Editing an antibody Fv against an AraC family regulator

An arginine near the target's C-terminus stood out at this site, because both chains of the starting antibody reached it. The target was an AraC family transcriptional regulator from Bacillota, possibly just one domain of it. All structures and outcomes here were model predictions, and none was tested experimentally.

Target sequence: MDKIYIKIINKTEDYIEENKHRKITLEDVANNINLSPYHFHRLFTKYSKETLNQFVTRMKMERSAMFLVVNKDITITEIAYKYGYTSSSSYNKAFKKYYGVSPTEYRKARMEKL

Starting Fv: VH: EVQLQQSGPELVKPGASVKMSCKASGYTFTRYEMHWVKQKPGQGLEWIGYIFPENGNTKYNEKFKGKATLTSDKSSSTAYMELSSLTSEDSAVYYCARGIPFDYWGQGTLVTVSA VL: DIVMTQSPATLSVTPGDRVSLSCRASQSISKVLHWYRQKSHESPRLLIKYASTLESGIPSRFSGSGSGSDFTLSINSVEPEDVGVYYCQNNLLLPLTFGSGTKLEIK

Predicted starting complex, target first:
Amino acid sequence: MDKIYIKIINKTEDYIEENKHRKITLEDVANNINLSPYHFHRLFTKYSKETLNQFVTRMKMERSAMFLVVNKDITITEIAYKYGYTSSSSYNKAFKKYYGVSPTEYRKARMEKL
Amino acid sequence: EVQLQQSGPELVKPGASVKMSCKASGYTFTRYEMHWVKQKPGQGLEWIGYIFPENGNTKYNEKFKGKATLTSDKSSSTAYMELSSLTSEDSAVYYCARGIPFDYWGQGTLVTVSA
Amino acid sequence: DIVMTQSPATLSVTPGDRVSLSCRASQSISKVLHWYRQKSHESPRLLIKYASTLESGIPSRFSGSGSGSDFTLSINSVEPEDVGVYYCQNNLLLPLTFGSGTKLEIK
């Protein structure tokens, strides 16, 4: 594994988490880590099987899933907006496509039971 | 780079307690669950539970309630697990792992319980 | 608790072989299933997440498929470095559970 790629991925993940409420572009990410958009794209596509947009979507799905489990009181609508979705419907659709279950079903499944 | 550095091996007597650590670096410690996994020699993996460092919330596998206690210290980016009332059944390697999924694992802490 | 059943327990192969490892959950866990490899004296390493998504840095010869209760990890051309124990993990329902493992070894 190329250590430079791992470092770039970690910085990209931090940037996405800090900016998850808005649209994230290749230029935004590249500029944040002091790479040209062309250089960033070349390195990213060399080591990743997914596009930046797919990566951002996956990150939002993974992070929001963790967040909704550990924060029992947040509504699905609130978390959808927190992660930059324009409606709970669009968030639900993306979440279900990624996980095969709705956000509500996911939260219930991860709750501890007697 | 993400790293989970666990404390060294422990040789302890039955009935004692042990507290091990998992120091995280290379990411924002409070944004991820920290999970703990047991592996007895030559055997499979068993999930113990997790802590979410931001708020200290924990969940435990029922089998480990009363046996394991999970804590964390945000200022040092370190998660801890204490095992109490040790028996030979507790002899194992114990891993910390960043969730979810478990994309980064510590190197493991070997606990040996011997009379 | 969700029981994760892996088969075979041991798989002896020749480099270049295509192999498939089976994992069955005792009830549906949708796509929330991960695969790990543990080499001798090492920590487990994530290979495949959510049944079919390859973890960054894992060689493309690895792939995953399945949903619900039946899952498969495939290696399309085994290399000597692939030796180790492969575990599937239920990550939907608490308690989180691992399969008993499939040991992959070279003849």
């Amino acid at each position: 594994m190329d250590k430079i790629y791992i470092k770039i991925i970690n910085k990209t993940e931090d940037y996405i988490e800090e900016n998850k409420h808005r649209k994230i572009t290749l230029e935004d990410v590249a500029n944040n880590i002091n790479l040209s958009p062309y250089h960033f794209h070349r390195l990213f596509t060399k080591y990743s099987k997914e596009t930046l947009n797919q990566f951002v979507t996956r990150m939002k799905m993974e992070r929001s899933a963790m967040f909704l489990v550990v924060n029992k009181d947040i509504t699905i609508t609130e978390i959808a907006y927190k992660y930059g979705y324009t409606s709970s419907s669009s968030y639900n659709k993306a979440f279900k496509k990624y996980y095969g279950v709705s956000p509500t079903e996911y939260r219930k499944a991860r709750m501890e039971k007697l | 780079e993400v790293q989970l550095q666990q404390s060294g091996p422990e040789l302890v007597k039955p009935g004692a307690s042990v507290k091990m650590s998992c120091k995280a670096s290379g990411y924002t410690f409070t944004r991820y669950e920290m999970h703990w996994v047991k592996q007895k020699p030559g055997q499979g993996l068993e999930w113990i539970g997790y802590i979410f460092p931001e708020n200290g919330n924990t969940k435990y596998n029922e089998k480990f309630k009363g046996k394991a206690t999970l804590t964390s210290d945000k200022s040092s980016s370190t998660a801890y697990m204490e095992l109490s009332s040790l028996t030979s059944e507790d002899s194992a390697v114990y891993y910390c792992a960043r969730g979810i999924p478990f994309d980064y694992w510590g190197q493991g802490t070997l606990v040996t319980v011997s009379a | 608790d969700i029981v994760m059943t892996q088969s075979p327990a041991t798989l002896s192969v020749t480099p270049g072989d295509r192999v498939s490892l089976s994992c069955r959950a005792s009830q549906s866990i949708s796509k929330v299933l991960h695969w790990y490899r543990q080499k001798s004296h090492e920590s487990p390493r994530l290979l495949i997440k959510y049944a079919s998504t390859l973890e960054s840095g894992i060689p493309s010869r690895f792939s995953g498929s399945g949903s619900g209760s039946d899952f498969t990890l495939s290696i399309n051309s085994v290399e000597p470095e692939d030796v180790g124990v492969y575990y599937c993990q239920n990550n939907l329902l608490l308690p989180l559970t691992f399969g008993s493992g499939t040991k992959l070894e070279i003849k």

Numbering is sequential along each chain. H: and L: mark the antibody's heavy and light chains, and unprefixed residues belong to the target.

That arginine, R110, formed a salt bridge with H:E33, hydrogen-bonded to the backbone of L:N91 and lay against L:L94. The heavy chain also covered R63, M66 and V70 on a target helix, while CDR-L1 met the stretch from K97 to G100. Each candidate was made from, and compared with, the best design so far, called the baseline.

The predicted effect of H:R98A/L:L54I was weaker binding. H:R98 in CDR-H3 had only grazed E13, and L:L54 in CDR-L2 had grazed K49. The candidate could not be placed reliably on the target. Such slight contacts hardly explained the loss, so one or both residues may have supported loop shape. The baseline stayed.

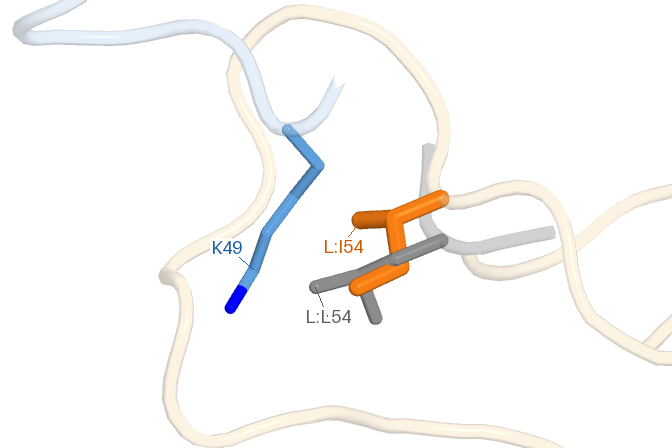
L:L54I near K49, with the old side chain gray, the new one orange and target residues blue, as in all close-ups. These views use one predicted model apiece and draw its polar contacts as dashes; the discussion ignores those that don't recur across predictions.

H:F52Y/L:S56E was predicted to be binding-neutral. Tyrosine rested on V70 as the CDR-H2 phenylalanine had. In CDR-L2, glutamate replaced faint contacts with a hydrogen bond to Y5 and a salt bridge to R58, and H:I100 gained contact with M66. The new acid also sat near E50, where repulsion may have offset those gains. Neither edit was kept.

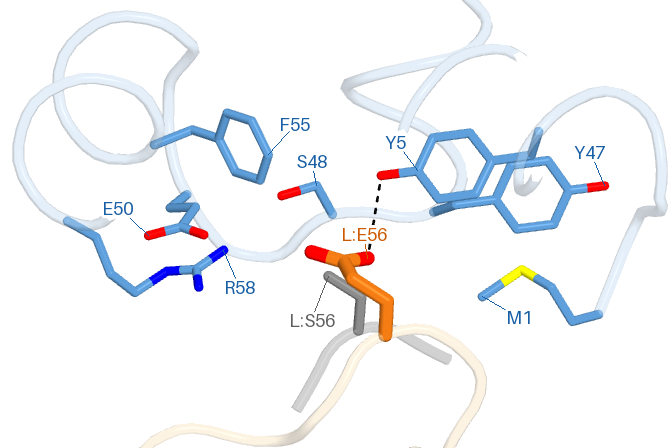
L:S56E among target residues including Y5, E50 and R58.

In the model, L:S30I/L:L54S appeared to compromise binding severely, and no dependable placement emerged. L:S30 in CDR-L1 had hydrogen-bonded to the backbone of Y99 and G100, which an isoleucine side chain cannot do. That was a plausible cause, but L:L54 had now changed in both unplaceable candidates, so it too was suspect. Both edits were dropped.

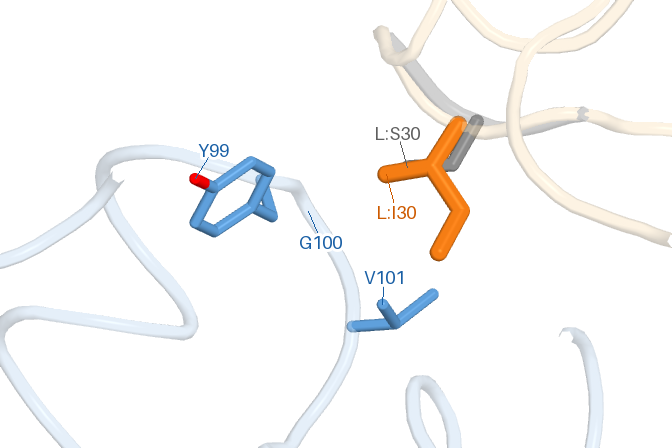
L:S30I beside Y99, G100 and V101, with the variant laid onto the earlier design's pose.

The model said H:P101N/L:S56N strengthened the interface. H:N101 in CDR-H3 brushed E62 just as proline had, while L:N56 traded light contact with M1 and Y5 for M1 and R58. H:I100 settled against M66, but that had also happened in a neutral candidate. The contacts left the gain largely unexplained, though removing proline may have let the loop adjust. The pair entered the baseline.

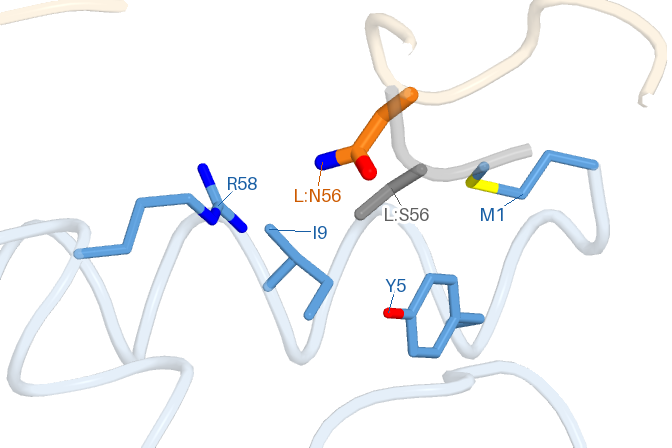
L:S56N near M1, Y5, I9 and R58.

With L:L94W/L:L96S, predicted binding got worse. Both CDR-L3 leucines had lain against R110. Tryptophan kept that contact and added a backbone-to-backbone hydrogen bond with A109, and H:K59 reached E112, but the small serine lost steady contact with the target. Thinner cover for the arginine or the indole's bulk could have been responsible. The leucines stayed.

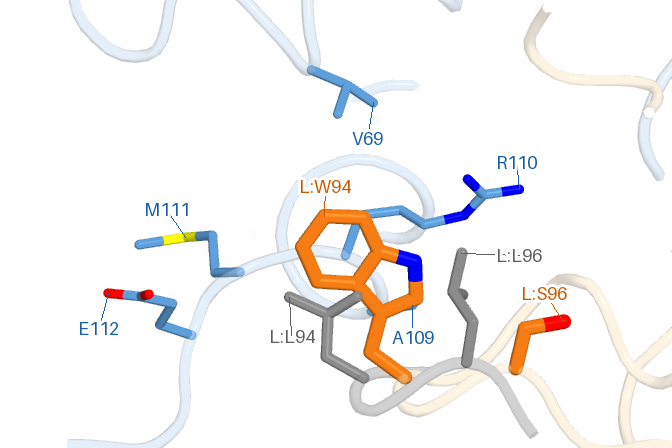
L:L94W/L:L96S beside A109, R110, M111 and E112.

H:F102V/L:N91Y came out a predicted winner for binding. Position H:102 in CDR-H3 had no steady target contact before or after. In CDR-L3, L:Y91 kept the backbone hydrogen bond to R110 but gave up the asparagine's side-chain bond. Elsewhere, H:N55 bonded to the V70 backbone, H:I100 met R63 and L:Y50 met E62, while L:S30 lost its bond to G100. These scattered changes suggested that the Fv had reseated. Both edits were carried forward.

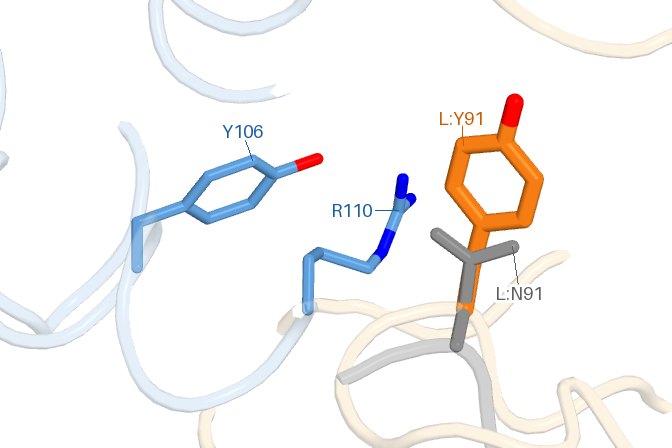
L:N91Y beside Y106 and R110.

The expected effect of the reversion L:Y91N was to weaken binding. Asparagine recovered its extra bond to R110, and a few contacts appeared elsewhere, but H:E33 and H:F52 lost M66 and H:N55 lost its bond to V70. This single edit showed that the model preferred tyrosine here, perhaps because the ring helped position the heavy chain. L:Y91 remained.

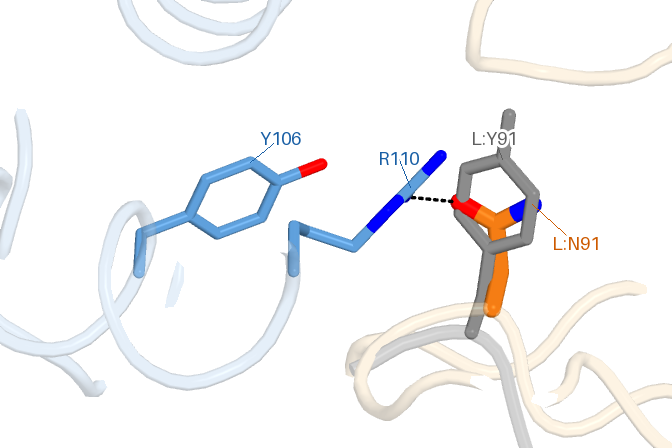
L:Y91N beside Y106 and R110.

H:N57D/L:L94F was computed to be binding-neutral. Aspartate in CDR-H2 sat more firmly against V70. Phenylalanine retained the leucine's contacts with R110 and E112, adding M111 and a backbone bond to A109. An aromatic ring evidently fitted at L:94, but the added contacts brought no net predicted benefit, and the baseline stood.

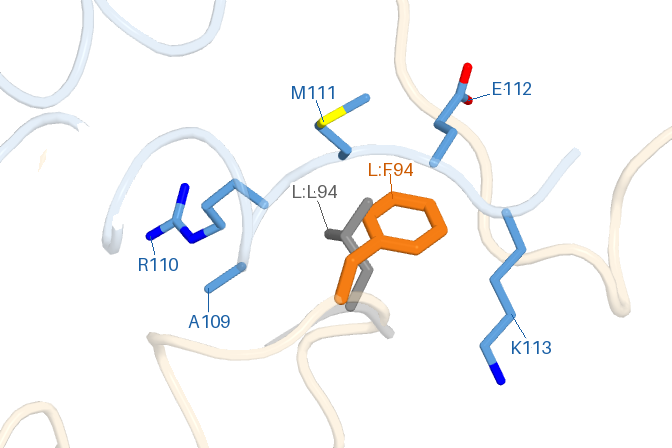
L:L94F alongside the target stretch from A109 to K113.

H:N55I/H:N57Y appeared to compromise modelled binding. Both new CDR-H2 side chains leaned on V70, a seemingly good match for a valine. However, isoleucine could not make the hydrogen bond from H:N55 to the V70 backbone. H:E33 also lost V70, and L:K49 lost its salt bridge to E62. The extra nonpolar contact probably failed to repay the polar bonds, and the pair was discarded.

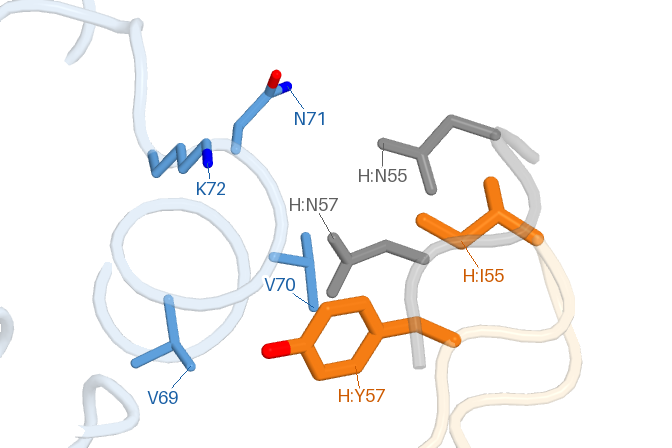
H:N55I/H:N57Y near V69, V70, N71 and K72.

The model said H:R31K/L:L96P left the interface about as strong as before. H:R31 in CDR-H1 had lain against E17 and formed a salt bridge with E18, whereas lysine only skimmed E17, R63 and M66. Proline had no steady target contact, and L:L92 and L:L94 also lost their hold on R110. The contacts did not explain why so much could go without a predicted cost. Neither edit was adopted.

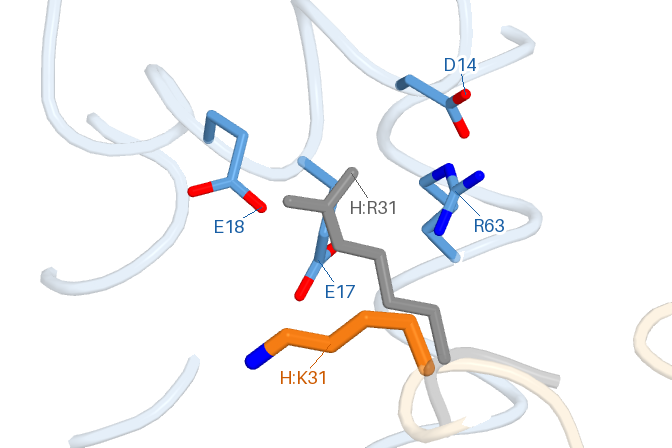
H:R31K near D14, E17, E18 and R63.

When it came to L:K31R, predicted binding stayed about where it was. The CDR-L1 lysine had hydrogen-bonded to the K97 backbone, while arginine lay against Y99 instead. Both are long and positively charged, and one interaction may simply have replaced the other. Lysine was retained.

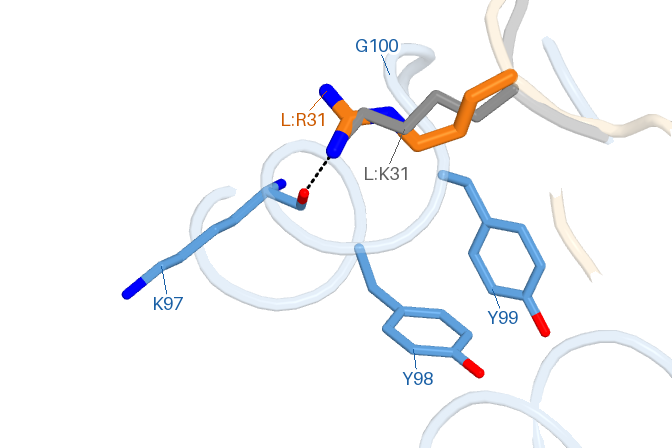
L:K31R beside K97, Y98, Y99 and G100.

H:N57I/L:N56M could be called neutral for predicted binding. Isoleucine grazed V70 as asparagine had. Methionine, flexible and nonpolar, turned marginal CDR-L2 contacts into packing with Y5, I9, F44 and F55. H:T28 and H:Y32 gained hydrogen bonds to D14 and E13, while H:E33 lost V70. Reaching this hydrophobic patch gave the pair no clear advantage, so the baseline was unchanged.

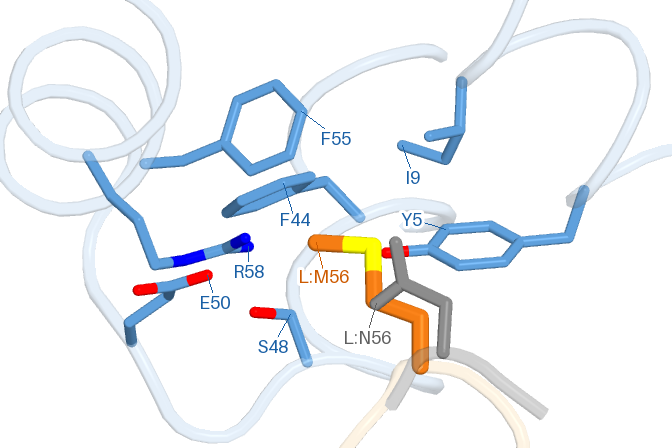
L:N56M among target residues including Y5, I9, F44 and F55.

The predicted effect of H:N57D alone was binding neither stronger nor weaker. Aspartate again drew closer to V70. The bonds to D14 and E13 reappeared, L:S30 regained G100, and H:E33 again lost V70. Some of these shifts had followed quite different edits, so they probably reflected small changes in pose more than aspartate's chemistry. The edit was not kept.

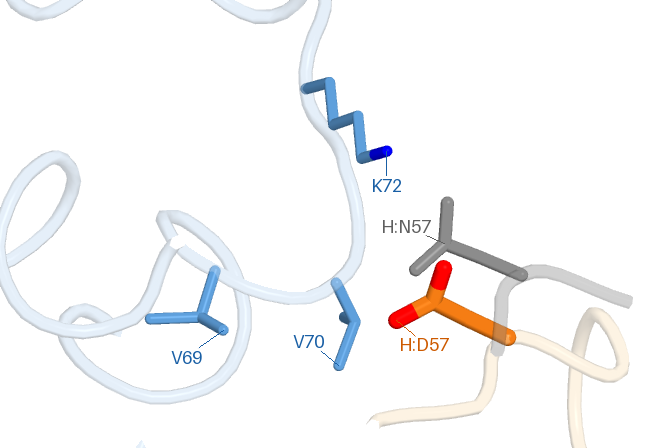
H:N57D near V69, V70 and K72.

H:N57K/H:N101T was a predicted loss for binding. Lysine remained at the fringe of V70. In the baseline, H:N101 by now hydrogen-bonded to E62, and the shorter threonine made only glancing contact there. H:N55 and H:E33 also lost their contacts with V70. The missing E62 bond was a plausible cause, though a positive charge near K72 could also have contributed. Both asparagines stayed.

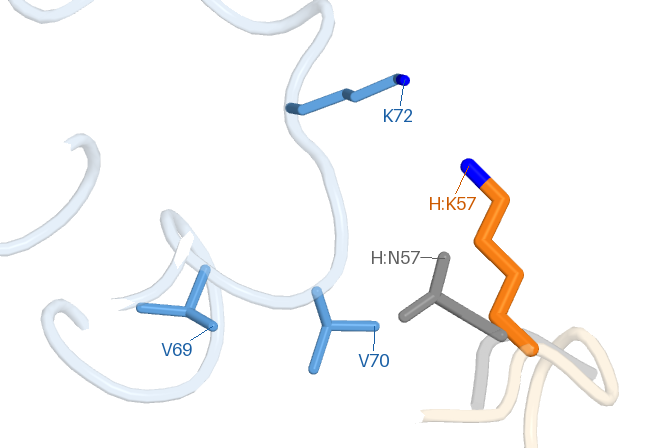
H:N57K near V69, V70 and K72.

L:N56F/L:Y91L appeared to compromise computed binding. Phenylalanine rested on Y5 alone of the patch that methionine had reached. Leucine preserved the backbone bond from L:91 to R110, but L:L92 lost its own, H:I100 lost R63 and H:E33 lost V70. New contacts, including a salt bridge from H:E33 to R110, did not compensate. This fitted a preference for tyrosine at L:91, although the phenylalanine could have shared the blame. The pair was set aside.

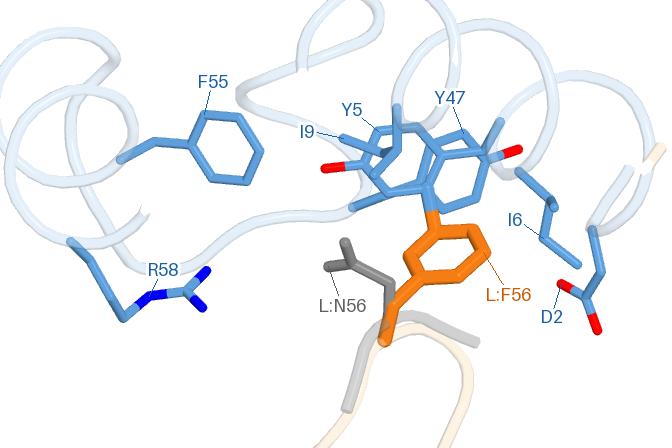
L:N56F among target residues including Y5, I9, F55 and R58.

The model said L:Y50D strengthened the interface. The CDR-L2 tyrosine had lain against E62 and Y99. Aspartate kept the Y99 contact but put a negative charge near E62, which would normally be unfavorable. The contacts did not account for the gain. Removing the ring may have relieved crowding, with the adjacent L:K49 tempering the repulsion. The edit joined the baseline.

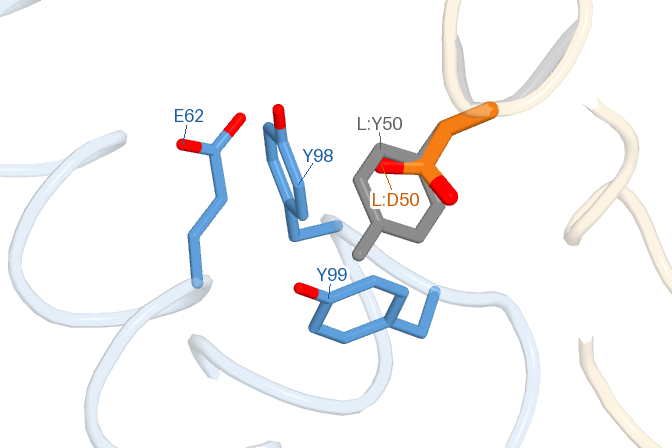
L:Y50D beside E62, Y98 and Y99.

With L:E55V, predicted binding held about level. Neither glutamate nor valine at this CDR-L2 position made steady contact with the target, which was probably why losing the charge mattered so little. The edit was not carried forward.

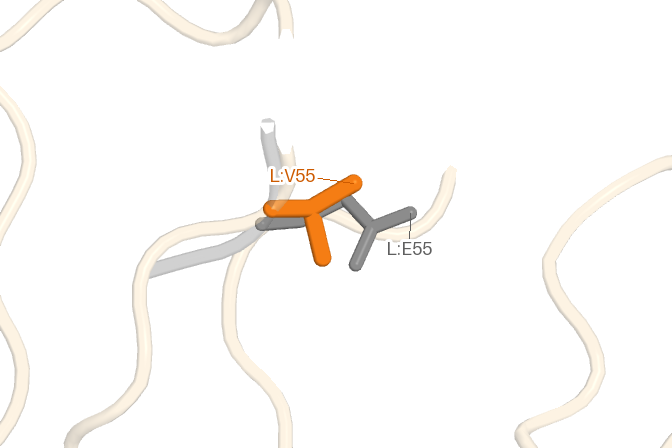
L:E55V, with no target residue close enough to be drawn.

The best design overall carried H:P101N/H:F102V/L:Y50D/L:S56N/L:N91Y. It was predicted to bind far better than the start, with a confidently modelled interface.

Final Fv: VH: EVQLQQSGPELVKPGASVKMSCKASGYTFTRYEMHWVKQKPGQGLEWIGYIFPENGNTKYNEKFKGKATLTSDKSSSTAYMELSSLTSEDSAVYYCARGINVDYWGQGTLVTVSA VL: DIVMTQSPATLSVTPGDRVSLSCRASQSISKVLHWYRQKSHESPRLLIKDASTLENGIPSRFSGSGSGSDFTLSINSVEPEDVGVYYCQNYLLLPLTFGSGTKLEIK

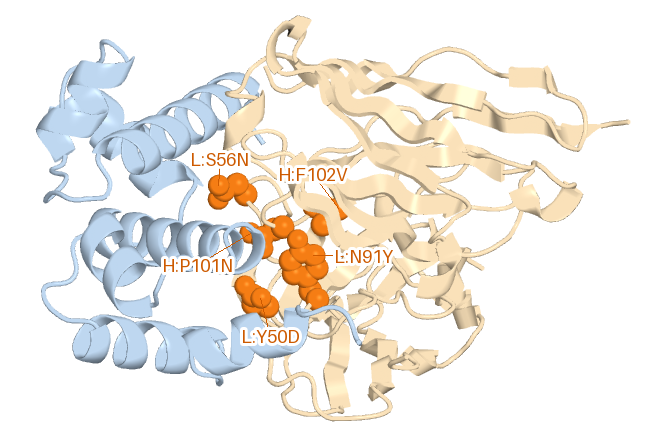
The whole final complex, with the target pale blue, the binder pale orange and side chains that differ from the start as orange spheres.

The predictions favored a binder that held R110 and A109 with CDR-L3, using backbone hydrogen bonds from L:Y91, L:L92 and L:L94 and leucine side chains for packing. On the R63, M66 and V70 helix, they favored aromatic and aliphatic cover from H:Y32, H:Y50, H:F52 and H:I100, edged by asparagines: H:N55 for the V70 backbone and H:N101 for E62. A small hydrogen-bonding residue at L:30 and a long basic one at L:31 suited K97 to Y99. Salt bridges from H:R31 to E18, L:K49 to E62 and H:K65 to E112 completed the final interface, though the first seemed dispensable.

The clearest preferences, each isolated by a single edit, were tyrosine over asparagine at L:91 and aspartate over tyrosine at L:50. Extra contacts at H:57, L:56 or L:94 did not by themselves signal better predicted binding. The predictions argued against nonpolar replacements for L:S30 or H:N55, shortening H:N101, disturbing H:R98 or L:L54, and combining a bulky L:94 with a small polar L:96, though each of these cautions rested on paired edits.